# Substitutions in a minibinder against a Pseudomonas AAA family ATPase

A tryptophan on one helix of the target, an AAA family ATPase from Pseudomonas, is the landmark of this site. Nearby, another helix presents a valine, a phenylalanine and several charged side chains.

Target sequence: MHIGIFGLSGAGKTTATKWLACNNLNYVAISASQLIKEYGGVIEYEKLGKKCISSNQDALVMAYEKFKSTHPNTLIELHSIIESEHDVVDIDIRILRELDIDAAFFIAIEPHELGRRRRSDVTKKRKIVCDSELKALQLRAIDVCQAALGDKLRIVDSVFAAAEIEKFITSTSRP

Starting binder sequence: QRARYEDAERALANIATAVYLELRRRSRRGGMPVDEQIAILLDSIAEFRPYLSPETYDYYADRFVELLRESRQ

Co-folded model of the target and the binder:
Amino acid sequence: MHIGIFGLSGAGKTTATKWLACNNLNYVAISASQLIKEYGGVIEYEKLGKKCISSNQDALVMAYEKFKSTHPNTLIELHSIIESEHDVVDIDIRILRELDIDAAFFIAIEPHELGRRRRSDVTKKRKIVCDSELKALQLRAIDVCQAALGDKLRIVDSVFAAAEIEKFITSTSRP
Amino acid sequence: QRARYEDAERALANIATAVYLELRRRSRRGGMPVDEQIAILLDSIAEFRPYLSPETYDYYADRFVELLRESRQ
């Protein structure tokens, strides 16, 4: 079973995937950024930062295919939009489909709470975005996932995300 | 004091999630009755009741209880 975990940066994807992997030892957690880095160590990622978004996404598809070949159950942290200081770019829905995940969860979070979390995160110098802009970004990110994944997508509240996903995992586990 | 109140909702959610996941793990090994699981979960978060509105407390408690009942099936 290959499960995609989506959400805006700061929504709680990493916390949920860590809890799920610890509670379900047959699942291995990985992030898209970690796969790109590991694959990039084999492929020339000399580009400066995110100038090659398309190249990074093609590398992600290849890296995840290899990762899945050795791990029958995975939890992959994903983004459906890329936020930069001056622009927001939707991930190509073709890329999201080519990842060939069996189920997806979008971790939805109250825009005000997301704003609080982002402002307290001193490790990232992110543009300050108001709650209404965060709401619009989250809806945009959900729309990209919906277009790519359709019935595979479930939207879960950040507070209940780990519990909801664990319920799904155990309800679909084979005897 | 103020930090305690502002953190109560988050602390409840974290404790309830951790307890829920532990109960689910134990259930895979040989089931505890669901009513006992519910009692354990509610006991683990009861200390937060004075620091939250009844609506907020019930929102979380009811949803985690529902999740435990759904997972029994």

Binder helix 1 lies across target W19 and E166, while helix 3 meets target F160, E164 and K167. All structures and outcomes here come from computed models of the interface, not from measurements. Each round modifies the reference, the best design so far, beginning with the starting binder.

## Round 1: E6D

The E6D variant is predicted to bind the target about as well as the reference. The substitution shortens an acidic side chain on helix 1, and neither version makes a steady target contact. It is not kept.

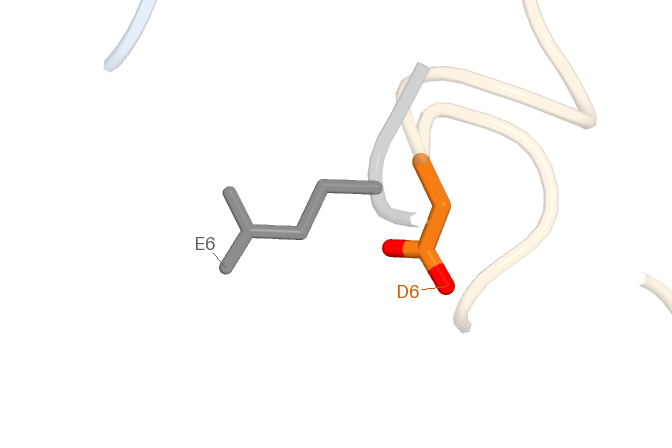
E6D, with the old binder laid onto the new pose, the old side chain gray and the new one orange; target residues, blue in other close-ups, are too distant to draw. The close-ups each come from a single predicted structure, whose polar contacts are dashed; the text goes by what most predictions agree on, which may be fewer bonds.

## Round 2: R10A, Y20W, R24Y and E70D

Upon R10A, Y20W, R24Y and E70D, the complex is predicted to form far less readily. In the reference, binder R10 sits near the like-charged target R117, and Y20 touches target A163. Binder R24 forms a salt bridge with target E166 and a hydrogen bond to T170, while binder E70 pairs with target K167. The variant cannot be placed reliably, no single substitution can be blamed, and all are dropped.

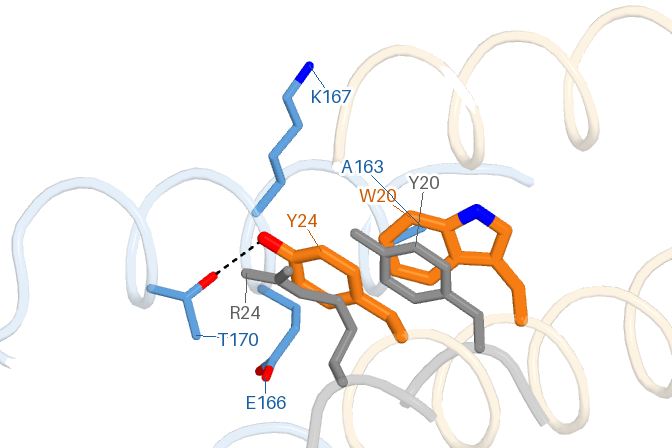
R24Y and Y20W with target A163, E166, K167 and T170.

## Round 3: R63Y

Note on R63Y: predicted binding goes down. On helix 3, R63 rests against target F160 and forms a salt bridge with E164, despite the positive K167 nearby. The variant's pose is uncertain, but tyrosine cannot supply that charge pair, which may explain the loss. R63 stays.

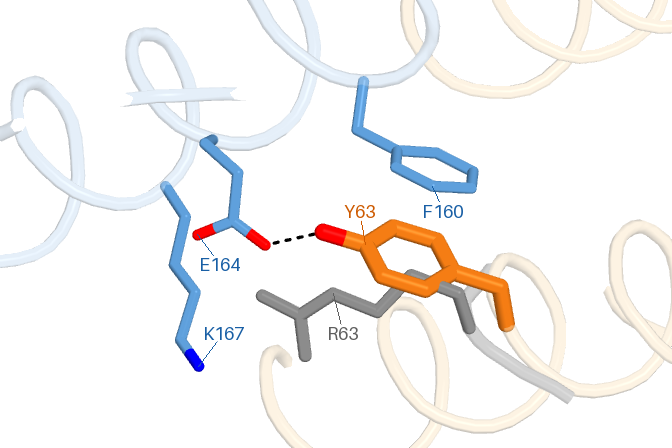
R63Y with target F160, E164 and K167.

## Round 4: T17D and L21F

Introduced together, T17D and L21F give a predicted affinity that is severely compromised. Both original helix 1 residues contact target W19, and L21 also reaches target N23 and E166. No dependable pose emerges. Burying a carboxylate against tryptophan could be costly, but this round does not separate the substitutions. The pair is dropped.

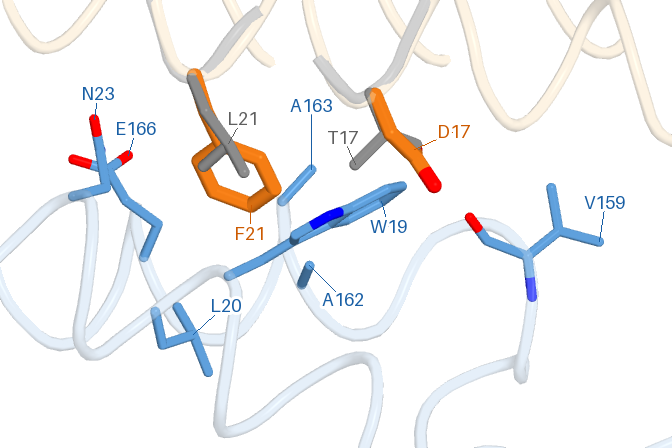
L21F and T17D laid onto the earlier pose, with target residues including W19, N23 and E166.

## Round 5: R24E

Predicted affinity following R24E decreases sharply, and the model finds no convincing arrangement. The arginine that pairs with target E166 and hydrogen-bonds to T170 becomes an acid, probably turning attraction into repulsion. R24 stays.

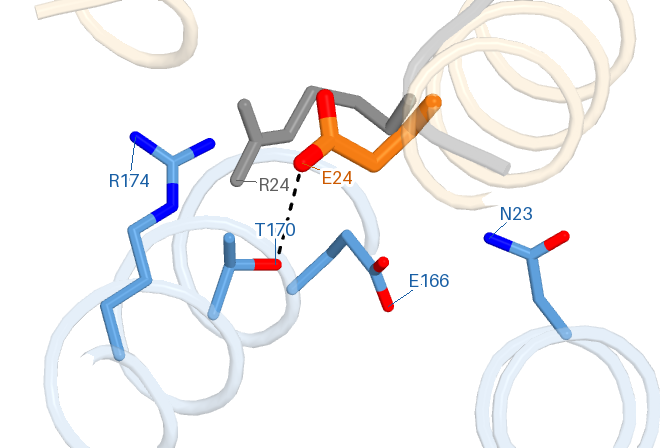
R24E with target N23, E166, T170 and R174.

## Round 6: F64M

The F64M variant is expected to bind the target less well. F64, on helix 3, lies against target F160. The variant's placement is unresolved, but a flexible methionine plausibly replaces this aromatic contact poorly. F64 stays.

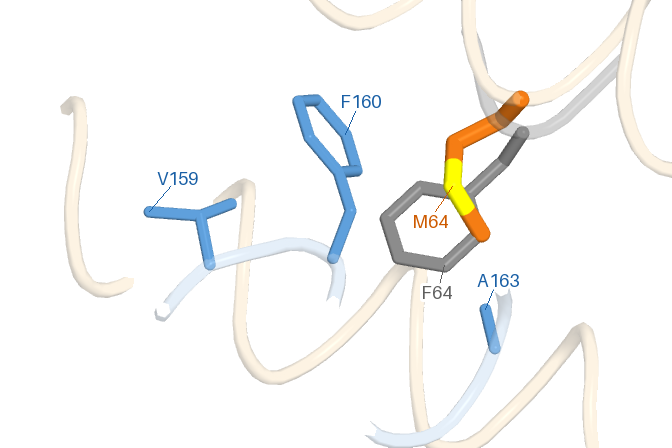
F64M with target V159, F160 and A163.

## Round 7: L67I

Upon L67I, the complex is predicted to form far more readily. Leucine at this helix 3 position contacts target E164 and K167; isoleucine keeps both and adds F160 and A163. Binder Y20 also gains hydrogen bonds to target E166 and the backbone of A163. Branching closer to the backbone seems to fit this surface better. The variant becomes the reference.

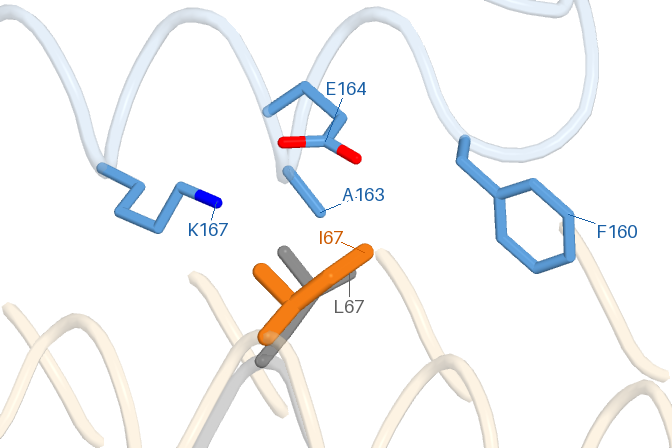
L67I with target F160, A163, E164 and K167.

## Round 8: A13F

Note on A13F: predicted binding goes down steeply. The small A13, on helix 1, sits against target V159. With phenylalanine the binder has no reliable pose, suggesting too little room for a ring. A13 stays.

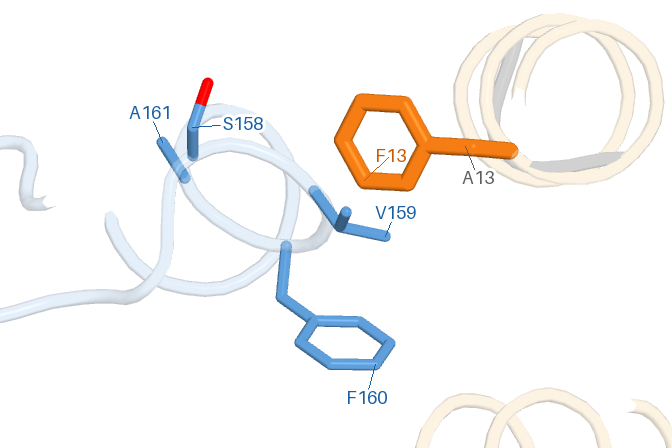
A13F laid onto the earlier pose, with target S158, V159, F160 and A161.

## Round 9: I67R and Q73K

Introduced into the binder, I67R and Q73K greatly weaken the computed affinity. I67 nestles among target F160, A163, E164 and K167, whereas the binder's terminal Q73 has no steady partner. The variant's pose is uncertain. A long cation beside target K167 is the likelier problem, although it is not tested alone. Neither substitution is kept.

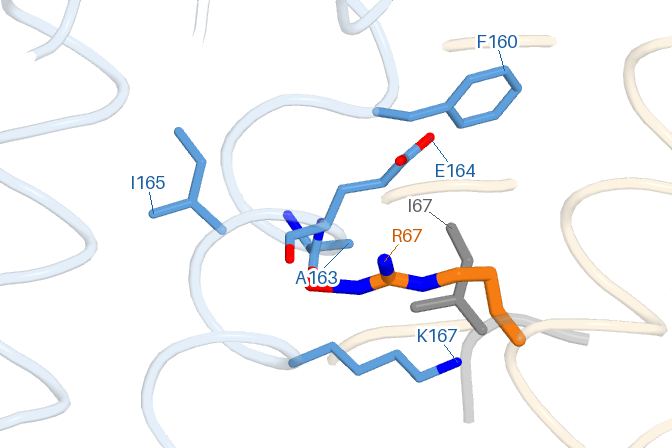
I67R with target F160, A163, E164, I165 and K167.

## Round 10: R72N

Predicted affinity following R72N increases over the reference. Neither residue, at the end of helix 3, holds a steady target contact, so the contacts do not explain the gain. R72N joins L67I in the reference.

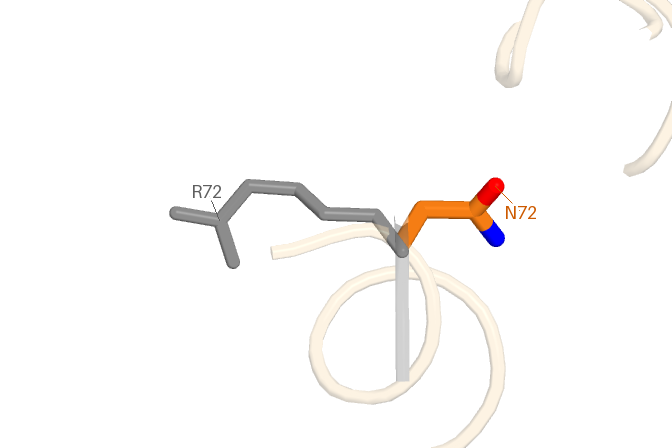
R72N, with no target residue close enough to draw.

## Round 11: R63F

The R63F variant is predicted to bind far more weakly, and its position on the target is unclear. Like tyrosine, phenylalanine gives up the salt bridge to target E164. Both results suggest that a ring near target F160 cannot make up for the missing arginine. R63 stays.

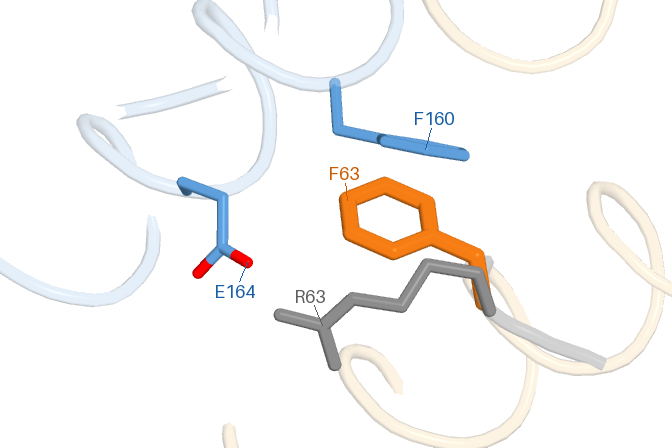
R63F laid onto the earlier pose, with target F160 and E164.

## Round 12: Y59W

Upon Y59W, the complex is expected to form about as readily. Either aromatic residue on helix 3 leans on target F160, and the larger ring finds no new partner. The reference is unchanged.

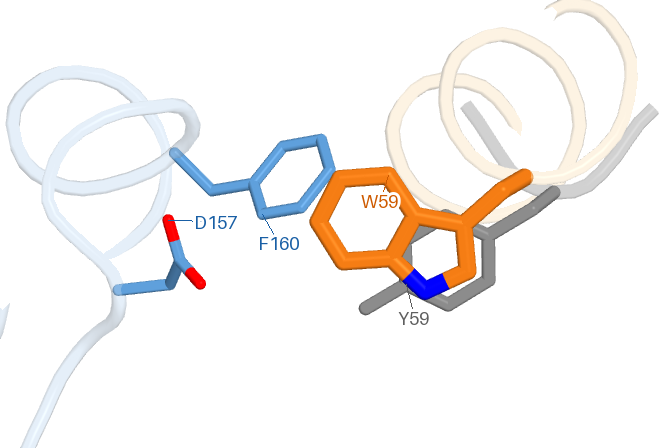
Y59W with target D157 and F160.

## Round 13: L21F and S71T

Note on L21F with S71T: predicted binding goes up. F21 retains leucine's contacts with target W19, N23 and E166 and extends to L20 and A162. On helix 3, S71 only grazes target K167 and R174, whereas T71 settles against target K167 and T170. Binder A18 gains contact with target W19, and binder R24 with target T170.

Either substitution could contribute through fuller packing, and both enter the reference. This casts suspicion on T17D in round 4, although the background differs.

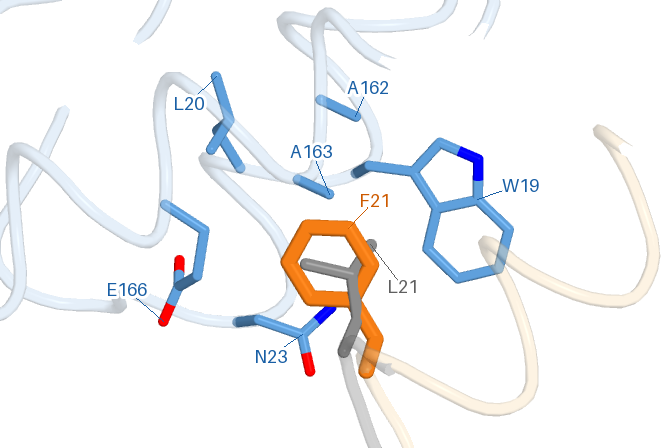
L21F with target W19, L20, N23, A162, A163 and E166.

## Round 14: F21Y

Introduced alone, F21Y gives a much lower predicted affinity. Tyrosine gains a hydrogen bond to the backbone of target A162 but loses touch with L20 and E166. Binder Y20 loses its hydrogen bond to target A163, and binder R24 its hold on target T170. Accommodating the hydroxyl apparently disturbs the neighboring contacts. F21 stays.

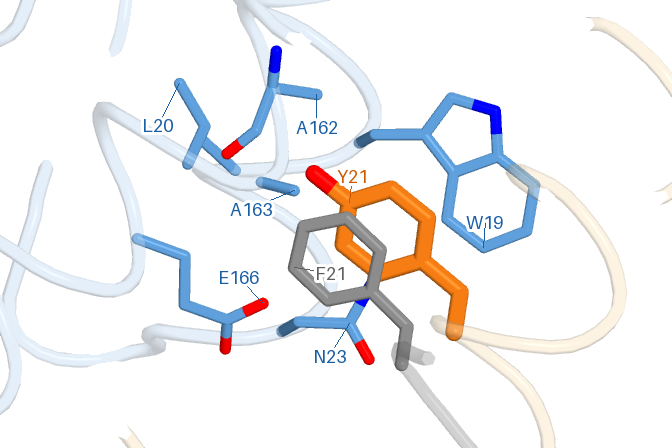
F21Y with target W19, L20, N23, A162, A163 and E166.

## Round 15: D7T and F21Y

Computed affinity following D7T and F21Y decreases sharply, with no trustworthy pose. D7T removes a helix 1 salt bridge to target R116, but F21Y is already damaging alone, so the cost of D7T is unknown. Both are dropped.

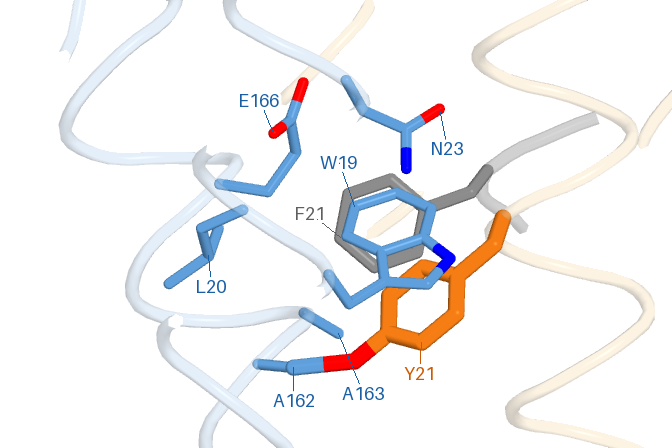
F21Y in this variant, with target W19, L20, N23, A162, A163 and E166.

## Round 16: E6D, E9K, P54A and Y59E

The variant with E6D, E9K, P54A and Y59E is predicted to bind the target better. On helix 1, E6 and E9 have no steady partners in the reference. Now D6 forms a hydrogen bond to target H112 and a salt bridge with R116, and binder K9 pairs with target E110. Binder R2 and R10 gain contact with target H112 and R117, respectively. On helix 3, position 54 remains without a steady contact, and E59 only brushes target F160, where tyrosine lay against it.

The new charge pairs plausibly help, but no substitution earns individual credit, and E6D alone makes little difference in round 1. All are kept.

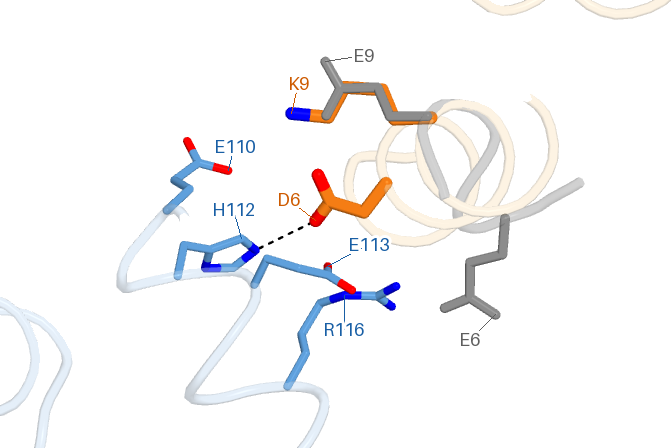
E6D and E9K with target E110, H112, E113 and R116, the old binder laid onto the new pose.

## The final design

The best design overall carries E6D, E9K, L21F, P54A, Y59E, L67I, S71T and R72N. It is predicted to bind far better than the start, with a confidently modelled interface.

Final binder sequence: QRARYDDAKRALANIATAVYFELRRRSRRGGMPVDEQIAILLDSIAEFRPYLSAETYDEYADRFVEILRETNQ

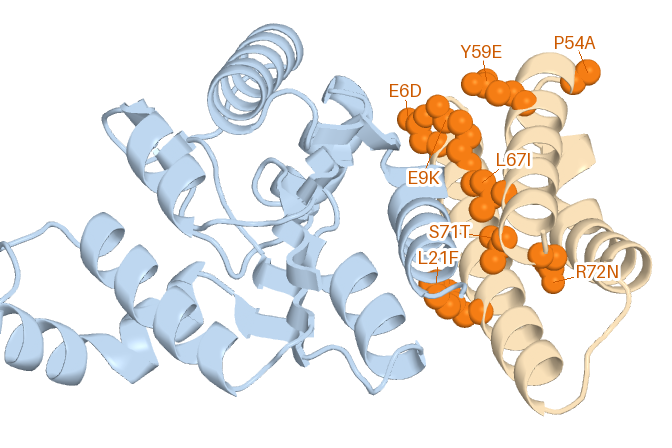
The whole final complex, with the target pale blue, the binder pale orange and side chains that differ from the start as orange spheres.

## What this target wants

The predictions favor a closely fitted nonpolar center: phenylalanine at binder position 21 against target W19 and L20, a small residue at 13 facing target V159, phenylalanine at 64 beside target F160, and isoleucine at 67 reaching target F160 and A163. Binder position 59 appears more tolerant.

Around this center they favor complementary charges, especially binder arginines at 24 and 63 for target E166 and E164. Acids at binder positions 6 and 7 and lysine at 9 appear to suit target R116 and E110, though that support comes from combined substitutions.

The predictions argue against bulk at binder position 13, a ring hydroxyl at 21, an acid at 24, aromatics at 63 and methionine at 64. Less certainly, they also disfavor an acid at 17 or arginine at 67, where charge would intrude on the nonpolar center.